The target is the RNase P modulator RnpM from Pseudoramibacter alactolyticus.

Target sequence: MMKKIPMRTCIACKEKQPKKDLIRIVYNETEGLTYDLTGKKNGRGAYICQNLQCLDKLKKETIQSALKQSIGNEAFDQLIVALRKEIQPM

Starting nanobody, numbered sequentially along the chain: EVQLVESGGGLVRAGGSLRLSCAASLRFSFSPGQKFGWFRQDPGKEREFVAAIAVSGDVTSYPDSVKGRFTISKDNARNAVYLQMNNLKPEDTAVYYCAVRVRDPGSGDHTIYWGQGTQVTVSS

Predicted starting complex, target first:
């Protein structure tokens, strides 16, 4: 039987993708709101596609709902800036 | 610290195919957050983005000018990245550069390391 590939839903476009193709967003008390390239950061995870189209659709309220965590405007803005830099093709 | 060596360039007729290879130095290991890419440059012009692949997963990016004709791939075991170029056109003639984007330690910035380039010439 073939090994099952972990799948997750992108919180922006709502499509299922292999987890390895998504960026994980987390909140924890140590780091606050951040993204996680390793899968090892503590906290509930939410996932987004690695493209600017999905990033541009992402709203603070969507992250709050997915992480079950209140998110400040500054933290959200800083996350978006960091993700935009990470998602660039190069 | 990282060295990239391109190979596979050459002369090919329009409509033909070439496969470029990019070998990273033996001590370099692929890790999450890295991206590999190919750029090309005509004399007197700026380098043009051609393809990128994220090391984590299989996410790729291409400009419209090559989409559907070029395919980037990676081989972690061989420490290598490839560019398959099909249906080549004279306007694809350029020096092709392999590149890797690496996160700087202790910051949110990235550094791009470049290879020396390999010539691709497409004749009519």

Every structure and binding outcome here is computed, and none is measured.

Q: In the binder, CDR3 residue A99 grazes target M90, while H110 rests against target K85 and hydrogen-bonds to E86. What does A99→I + H110→E do to predicted affinity?

A: It lowers it sharply, and the starting design remains the incumbent. The candidate has no reliably modelled binding position. Glutamate may be repelled by target E86, although the bulkier isoleucine could also contribute.

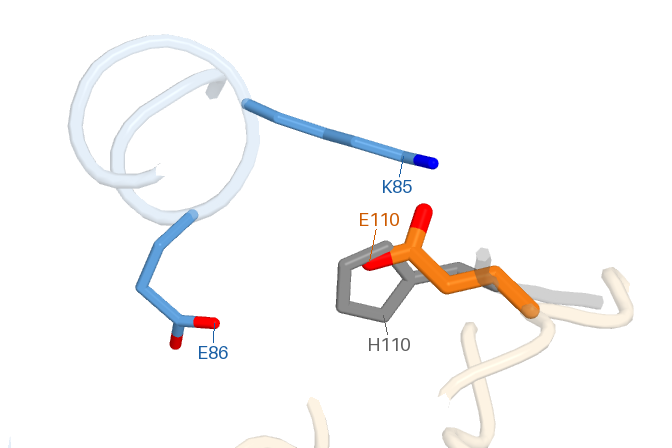
H110→E beside target K85 and E86, with the old side chain gray, the new one orange and target residues blue. Here and below, any dashes link polar atoms that lie close in one sampled model; some don't hold up in repeat predictions, and the text doesn't count them.

Q: Binder S61 in CDR2 lies against target P89. R101 in CDR3 hydrogen-bonds to the target backbone at K85, E86 and Q88, forms a salt bridge with E86 and contacts M90. Is S61→T + R101→F predicted to bind more poorly than the incumbent?

A: Yes, far more poorly, and its placement is uncertain. Phenylalanine has neither arginine's charge nor its side-chain hydrogen-bond donors, a likely cause that cannot be separated from the threonine's effect.

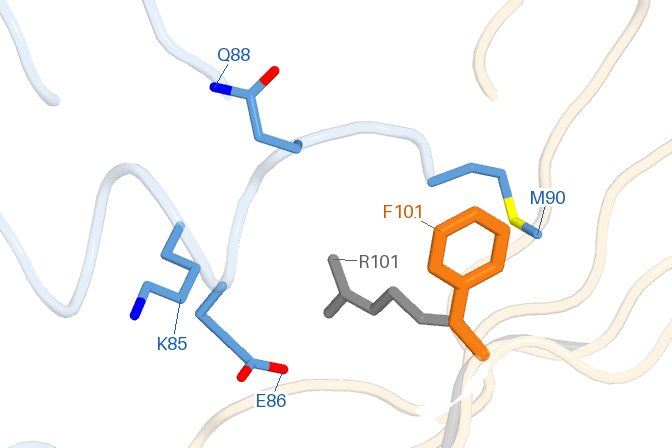
R101→F laid onto the earlier design's pose, with target K85, E86, Q88 and M90.

Q: In the binder's CDR1, P32 contacts target L37 and F36 brushes M90. Binder V59 in CDR2 sits against target D21 and Q50. What is the predicted binding consequence of P32→K + F36→Y + V59→K?

A: Reduced binding. The CDR1 contacts persist, and K59 touches target Q50 and hydrogen-bonds to its backbone. However, it leaves target D21, and neighbouring binder D58 loses its bonds to target K20 and D21. The long lysine may displace this stretch of CDR2.

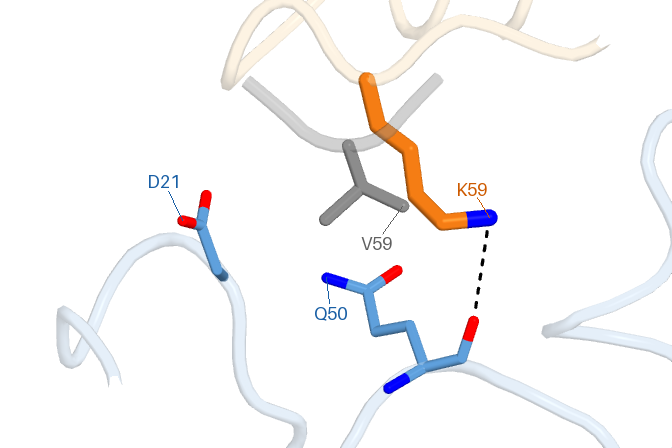
V59→K with target D21 and Q50.

Q: Binder K35 in CDR1 hydrogen-bonds to the target backbone at E86, I87 and Q88. D58 in CDR2 has a salt bridge with target K20 and a backbone hydrogen bond to the like-charged D21. What does K35→Y + D58→L do to modelled affinity?

A: It lowers it greatly, and no dependable complex emerges. Lysine's ammonium group suits backbone carbonyl oxygens in a way tyrosine probably cannot match, and leucine cannot form a salt bridge. Either replacement could be responsible.

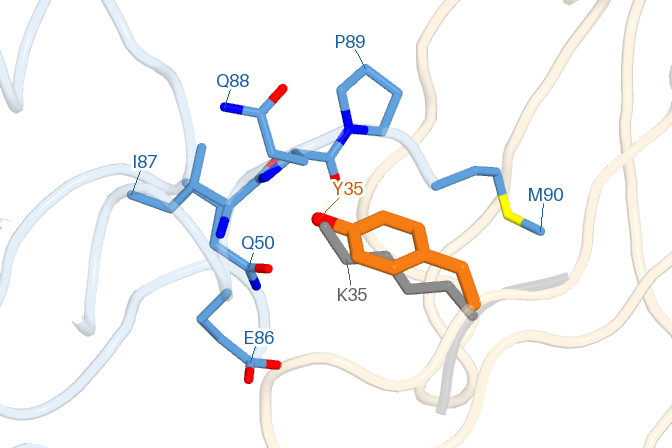
K35→Y laid onto the earlier design's pose, with target Q50 and E86 through M90.

Q: Binder D58 pairs with target K20 and bonds to D21, while binder A99 only skims target M90. Is D58→E + A99→F expected to be a poorer binder than the incumbent?

A: Yes, a poorer one. E58 preserves the aspartate's bonds. Binder F99, I112 and W114 now press against target M90, but binder F49 and A52 lose it, and H110 loses its hydrogen bond to target E86. The added ring seems to rearrange the methionine's pocket, so new contacts come at the expense of old ones.

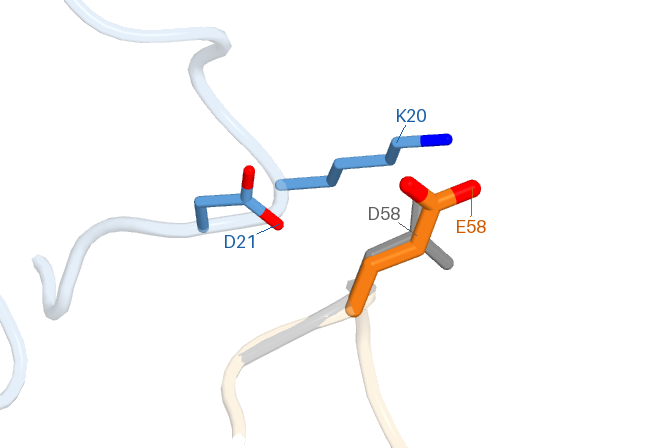
D58→E with target K20 and D21.

Q: Binder K35 bonds to the target backbone from E86 to Q88, and binder H110 meets target K85 and E86. How does K35→V + H110→D affect predicted binding?

A: Binding is much reduced, with no trustworthy pose to inspect. Valine's side chain donates no hydrogen bonds, and aspartate would put negative charge near target E86. Both are plausible costs.

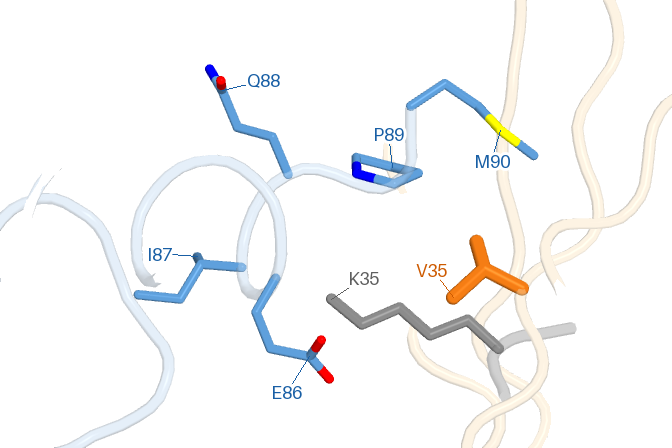
K35→V with target E86 through M90.

Q: In the binder's CDR2, D58 engages target K20 and D21, and S61 touches target P89. What does D58→P + S61→D do to computed affinity?

A: It lowers it, and the binding geometry is unresolved. Proline restricts the backbone and lacks an amide hydrogen, which may disturb the bond to target D21. Aspartate may also be a poor neighbour for the nonpolar ring of target P89.

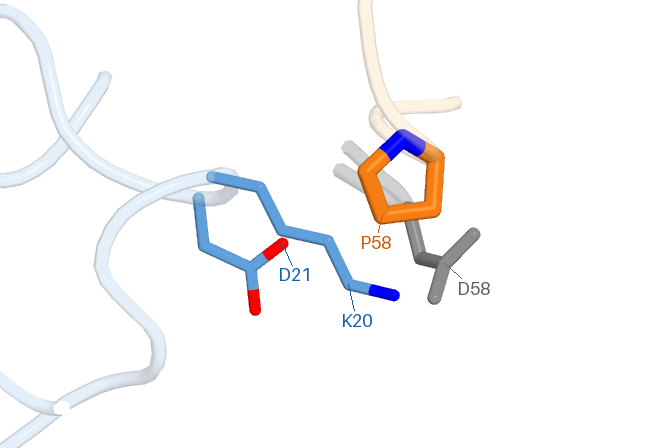
D58→P with target K20 and D21.

Q: Binder K35 holds the target backbone at E86 to Q88, while G57 in CDR2 lightly touches target K20 and D21. Is K35→R + G57→D a poorer predicted binder than the incumbent?

A: Yes, by a wide margin, and it cannot be placed with confidence. Arginine keeps the positive charge, but its broad, flat tip may not fit where lysine does. Alternatively, the new aspartate may strain the loop or repel target D21.

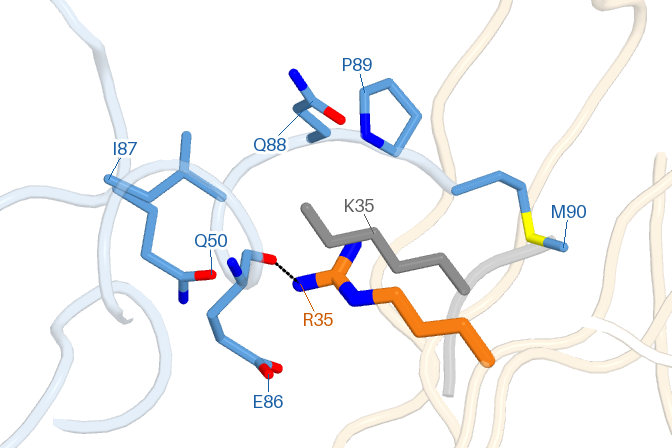
K35→R with target Q50 and E86 through M90.

Q: Binder V59 lies against target D21 and Q50, and V100 in CDR3 just reaches target M90. What is the expected binding consequence of V59→F + V100→I?

A: Reduced binding. I100 stays marginal, while F59 retains target Q50 but loses D21. As with lysine, a larger side chain at binder position 59 may fit less well than compact valine.

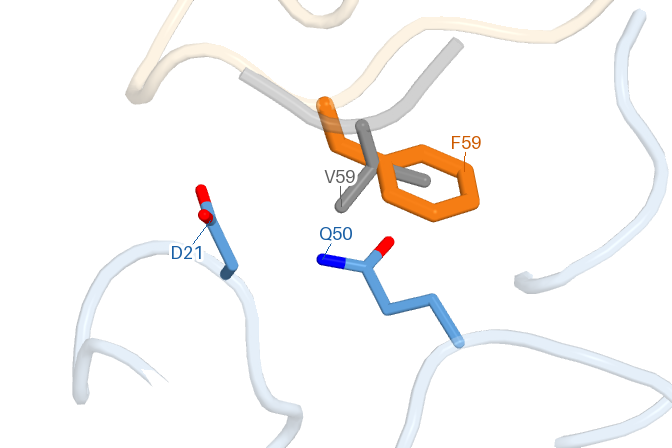
V59→F with target D21 and Q50.

Q: Binder G57 grazes target K20 and D21, the residues to which binder D58 bonds. What does G57→S + D58→G do to predicted affinity?

A: It lowers it. S57 only brushes target K20, D21 and Q50, and G58 makes no lasting contact. Binder V59 also loses target D21 and Q50, and H110 its hydrogen bond to target E86. Glycine at 58 may leave the loop too loosely anchored.

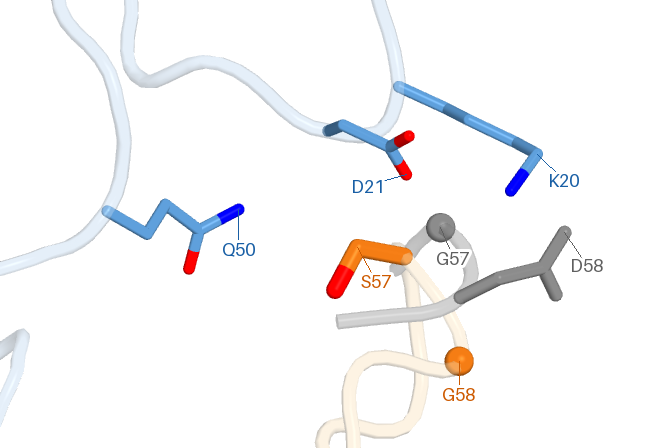
G57→S + D58→G with target K20, D21 and Q50.

Q: Binder A54 in CDR2 skims target Q50. R103 in CDR3 hydrogen-bonds to target Y35 and forms a salt bridge with E86. Is A54→L + R103→H predicted to bind more poorly than the incumbent?

A: No, it is a better predicted binder and becomes the incumbent. H103 gives up those polar bonds and settles against target L37. L54 lightly touches target K20, D21 and Q50, while binder V59 loses Q50. A compact ring may suit the surface at target L37 better than flexible arginine, but neither replacement is tested alone.

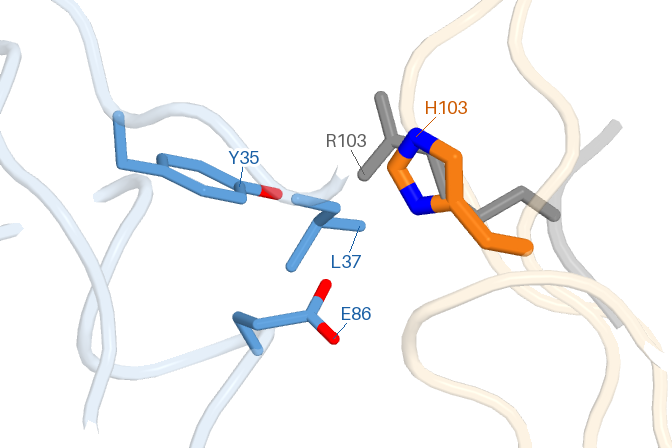
R103→H with target Y35, L37 and E86.

Q: In this incumbent, K35 bonds to the target backbone at I87 and Q88, and D109 in CDR3 forms a salt bridge with target K85. How does K35→L + D109→Y affect modelled binding?

A: Binding is greatly reduced, and no reliable pose is found. Both replacements remove charged partners for the target. Every candidate replacing binder K35 so far fares badly, which points to the lysine, although each carries another change.

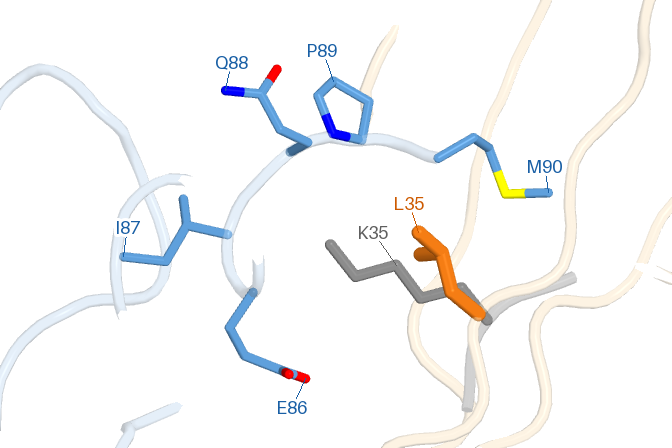
K35→L laid onto the earlier design's pose, with target E86 through M90.

Q: Binder S56 in CDR2 brushes target K20. Binder D58 pairs with that lysine, but its backbone hydrogen bond to target D21 holds it near another negative charge. What does S56→Q + D58→T do to expected affinity?

A: It raises it, and this candidate takes over as incumbent. Q56 still only grazes target K20. T58 keeps the backbone bond and adds a hydrogen bond to target D21. Exchanging repulsion for a hydroxyl donor may outweigh the lost salt bridge. Leucine, glutamate, proline and glycine offer no such donor, though Q56 may share the credit.

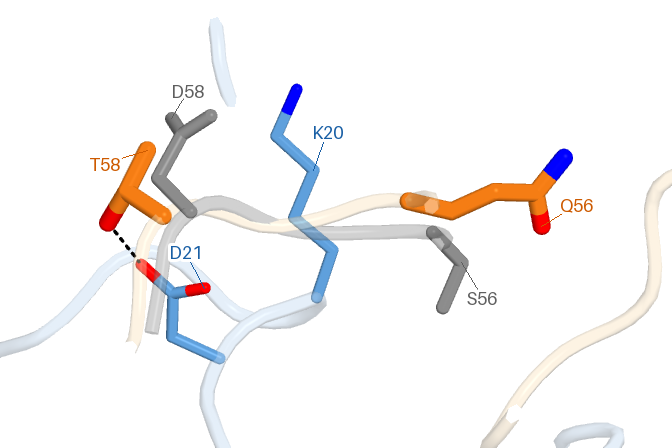
S56→Q + D58→T with target K20 and D21.

Q: Binder Q34 in CDR1 and D104 in CDR3 make no persistent target contact, and binder F36 scarcely reaches target M90. Is Q34→L + F36→A + D104→N a poorer predicted binder than the incumbent?

A: No, a better one, and all three replacements carry forward. L34 and N104 still have no steady partner, A36 remains marginal, and binder D109 loses its salt bridge with target K85. The contacts do not explain the gain.

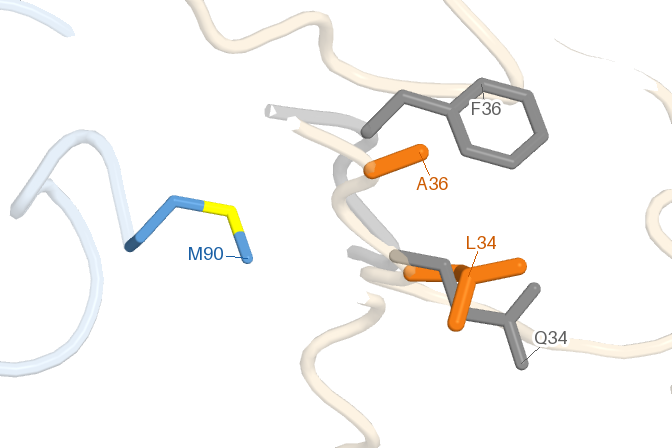
Q34→L + F36→A with target M90.

Q: Binder F30 in CDR1, like V102 and G106 in CDR3, has no consistent contact with the target. What is the computed binding consequence of F30→D + V102→I + G106→V?

A: Essentially unaltered binding, so the incumbent stays. None of the new residues engages the target steadily, which probably explains the tolerance.

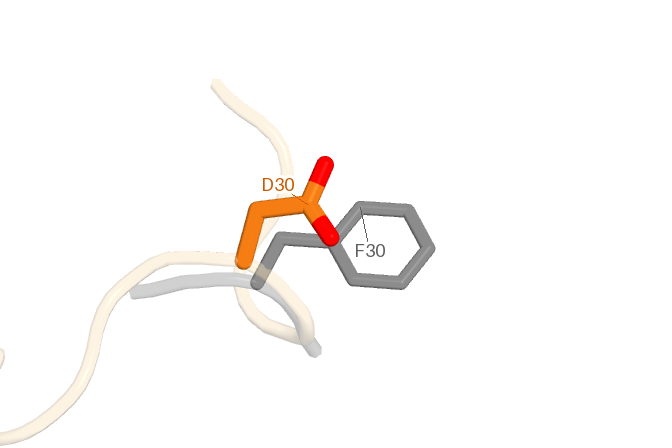
F30→D, with no target residue near enough to draw.

Q: Binder F30 and G106 lack regular partners on the target. What does F30→D + G106→V do to predicted affinity when V102 is retained?

A: Nothing meaningful, and the incumbent is kept. The new side chains again find no lasting contact. Comparison with the previous candidate suggests that V102→I matters little too.

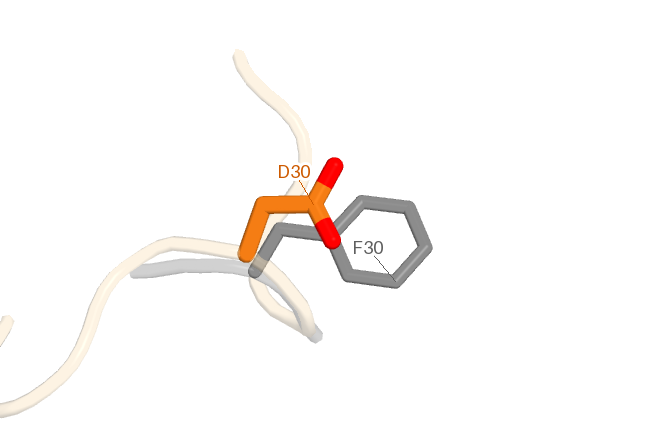
F30→D, with no target residue within drawing range.

Q: Binder G33 in CDR1 grazes target L37 and E86, and binder V59 rests on target D21. Is G33→S + V59→Y expected to bind more poorly than the incumbent?

A: Yes, far more poorly. S33 now lies against target L37, but binder P32 loses that contact. Y59 touches target D21 and Q50, and binder T58 also presses on D21. Serine may shift CDR1 and tyrosine may crowd CDR2, though the contacts hardly explain so large a drop.

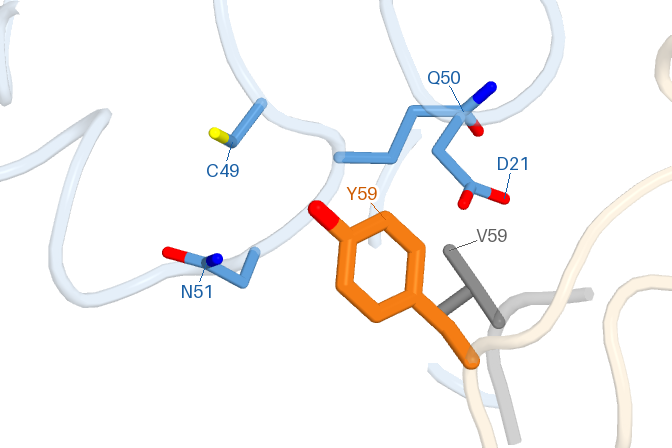
V59→Y with target D21, C49, Q50 and N51.

The best design overall carries Q34→L + F36→A + A54→L + S56→Q + D58→T + R103→H + D104→N. It is predicted to bind far better than the start, with a confidently modelled interface.

Final sequence: EVQLVESGGGLVRAGGSLRLSCAASLRFSFSPGLKAGWFRQDPGKEREFVAAILVQGTVTSYPDSVKGRFTISKDNARNAVYLQMNNLKPEDTAVYYCAVRVHNPGSGDHTIYWGQGTQVTVSS

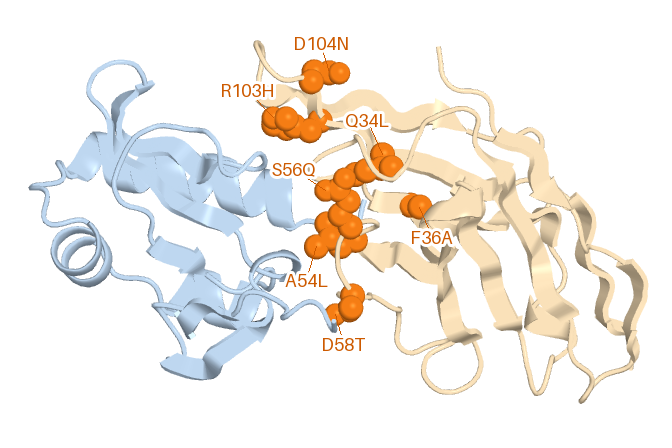
The whole final complex, with the target pale blue, the binder pale orange and side chains that differ from the start as orange spheres.

The predictions favor a binder that grips the target's C-terminal stretch, K85 to M90. Binder K35 and R101 donate hydrogen bonds to its backbone, while R101 and H110 engage target E86. Binder F39, F49, A52 and S61 supply aromatic and small side chains around target P89 and M90.

Beside target D21, they favor a small neutral hydrogen-bond donor at binder position 58, with valine at 59. Around target L37, they favor compact rings: binder P32, which also touches target T38, and H103, which also touches target Y35. The starting salt bridges from binder positions 58, 103 and 109 appear dispensable.

Because replacements come in groups, these preferences remain inferences. Within that limit, the predictions argue against replacing binder K35 or R101, placing an acid at 110, or adding bulk at 59 or 99.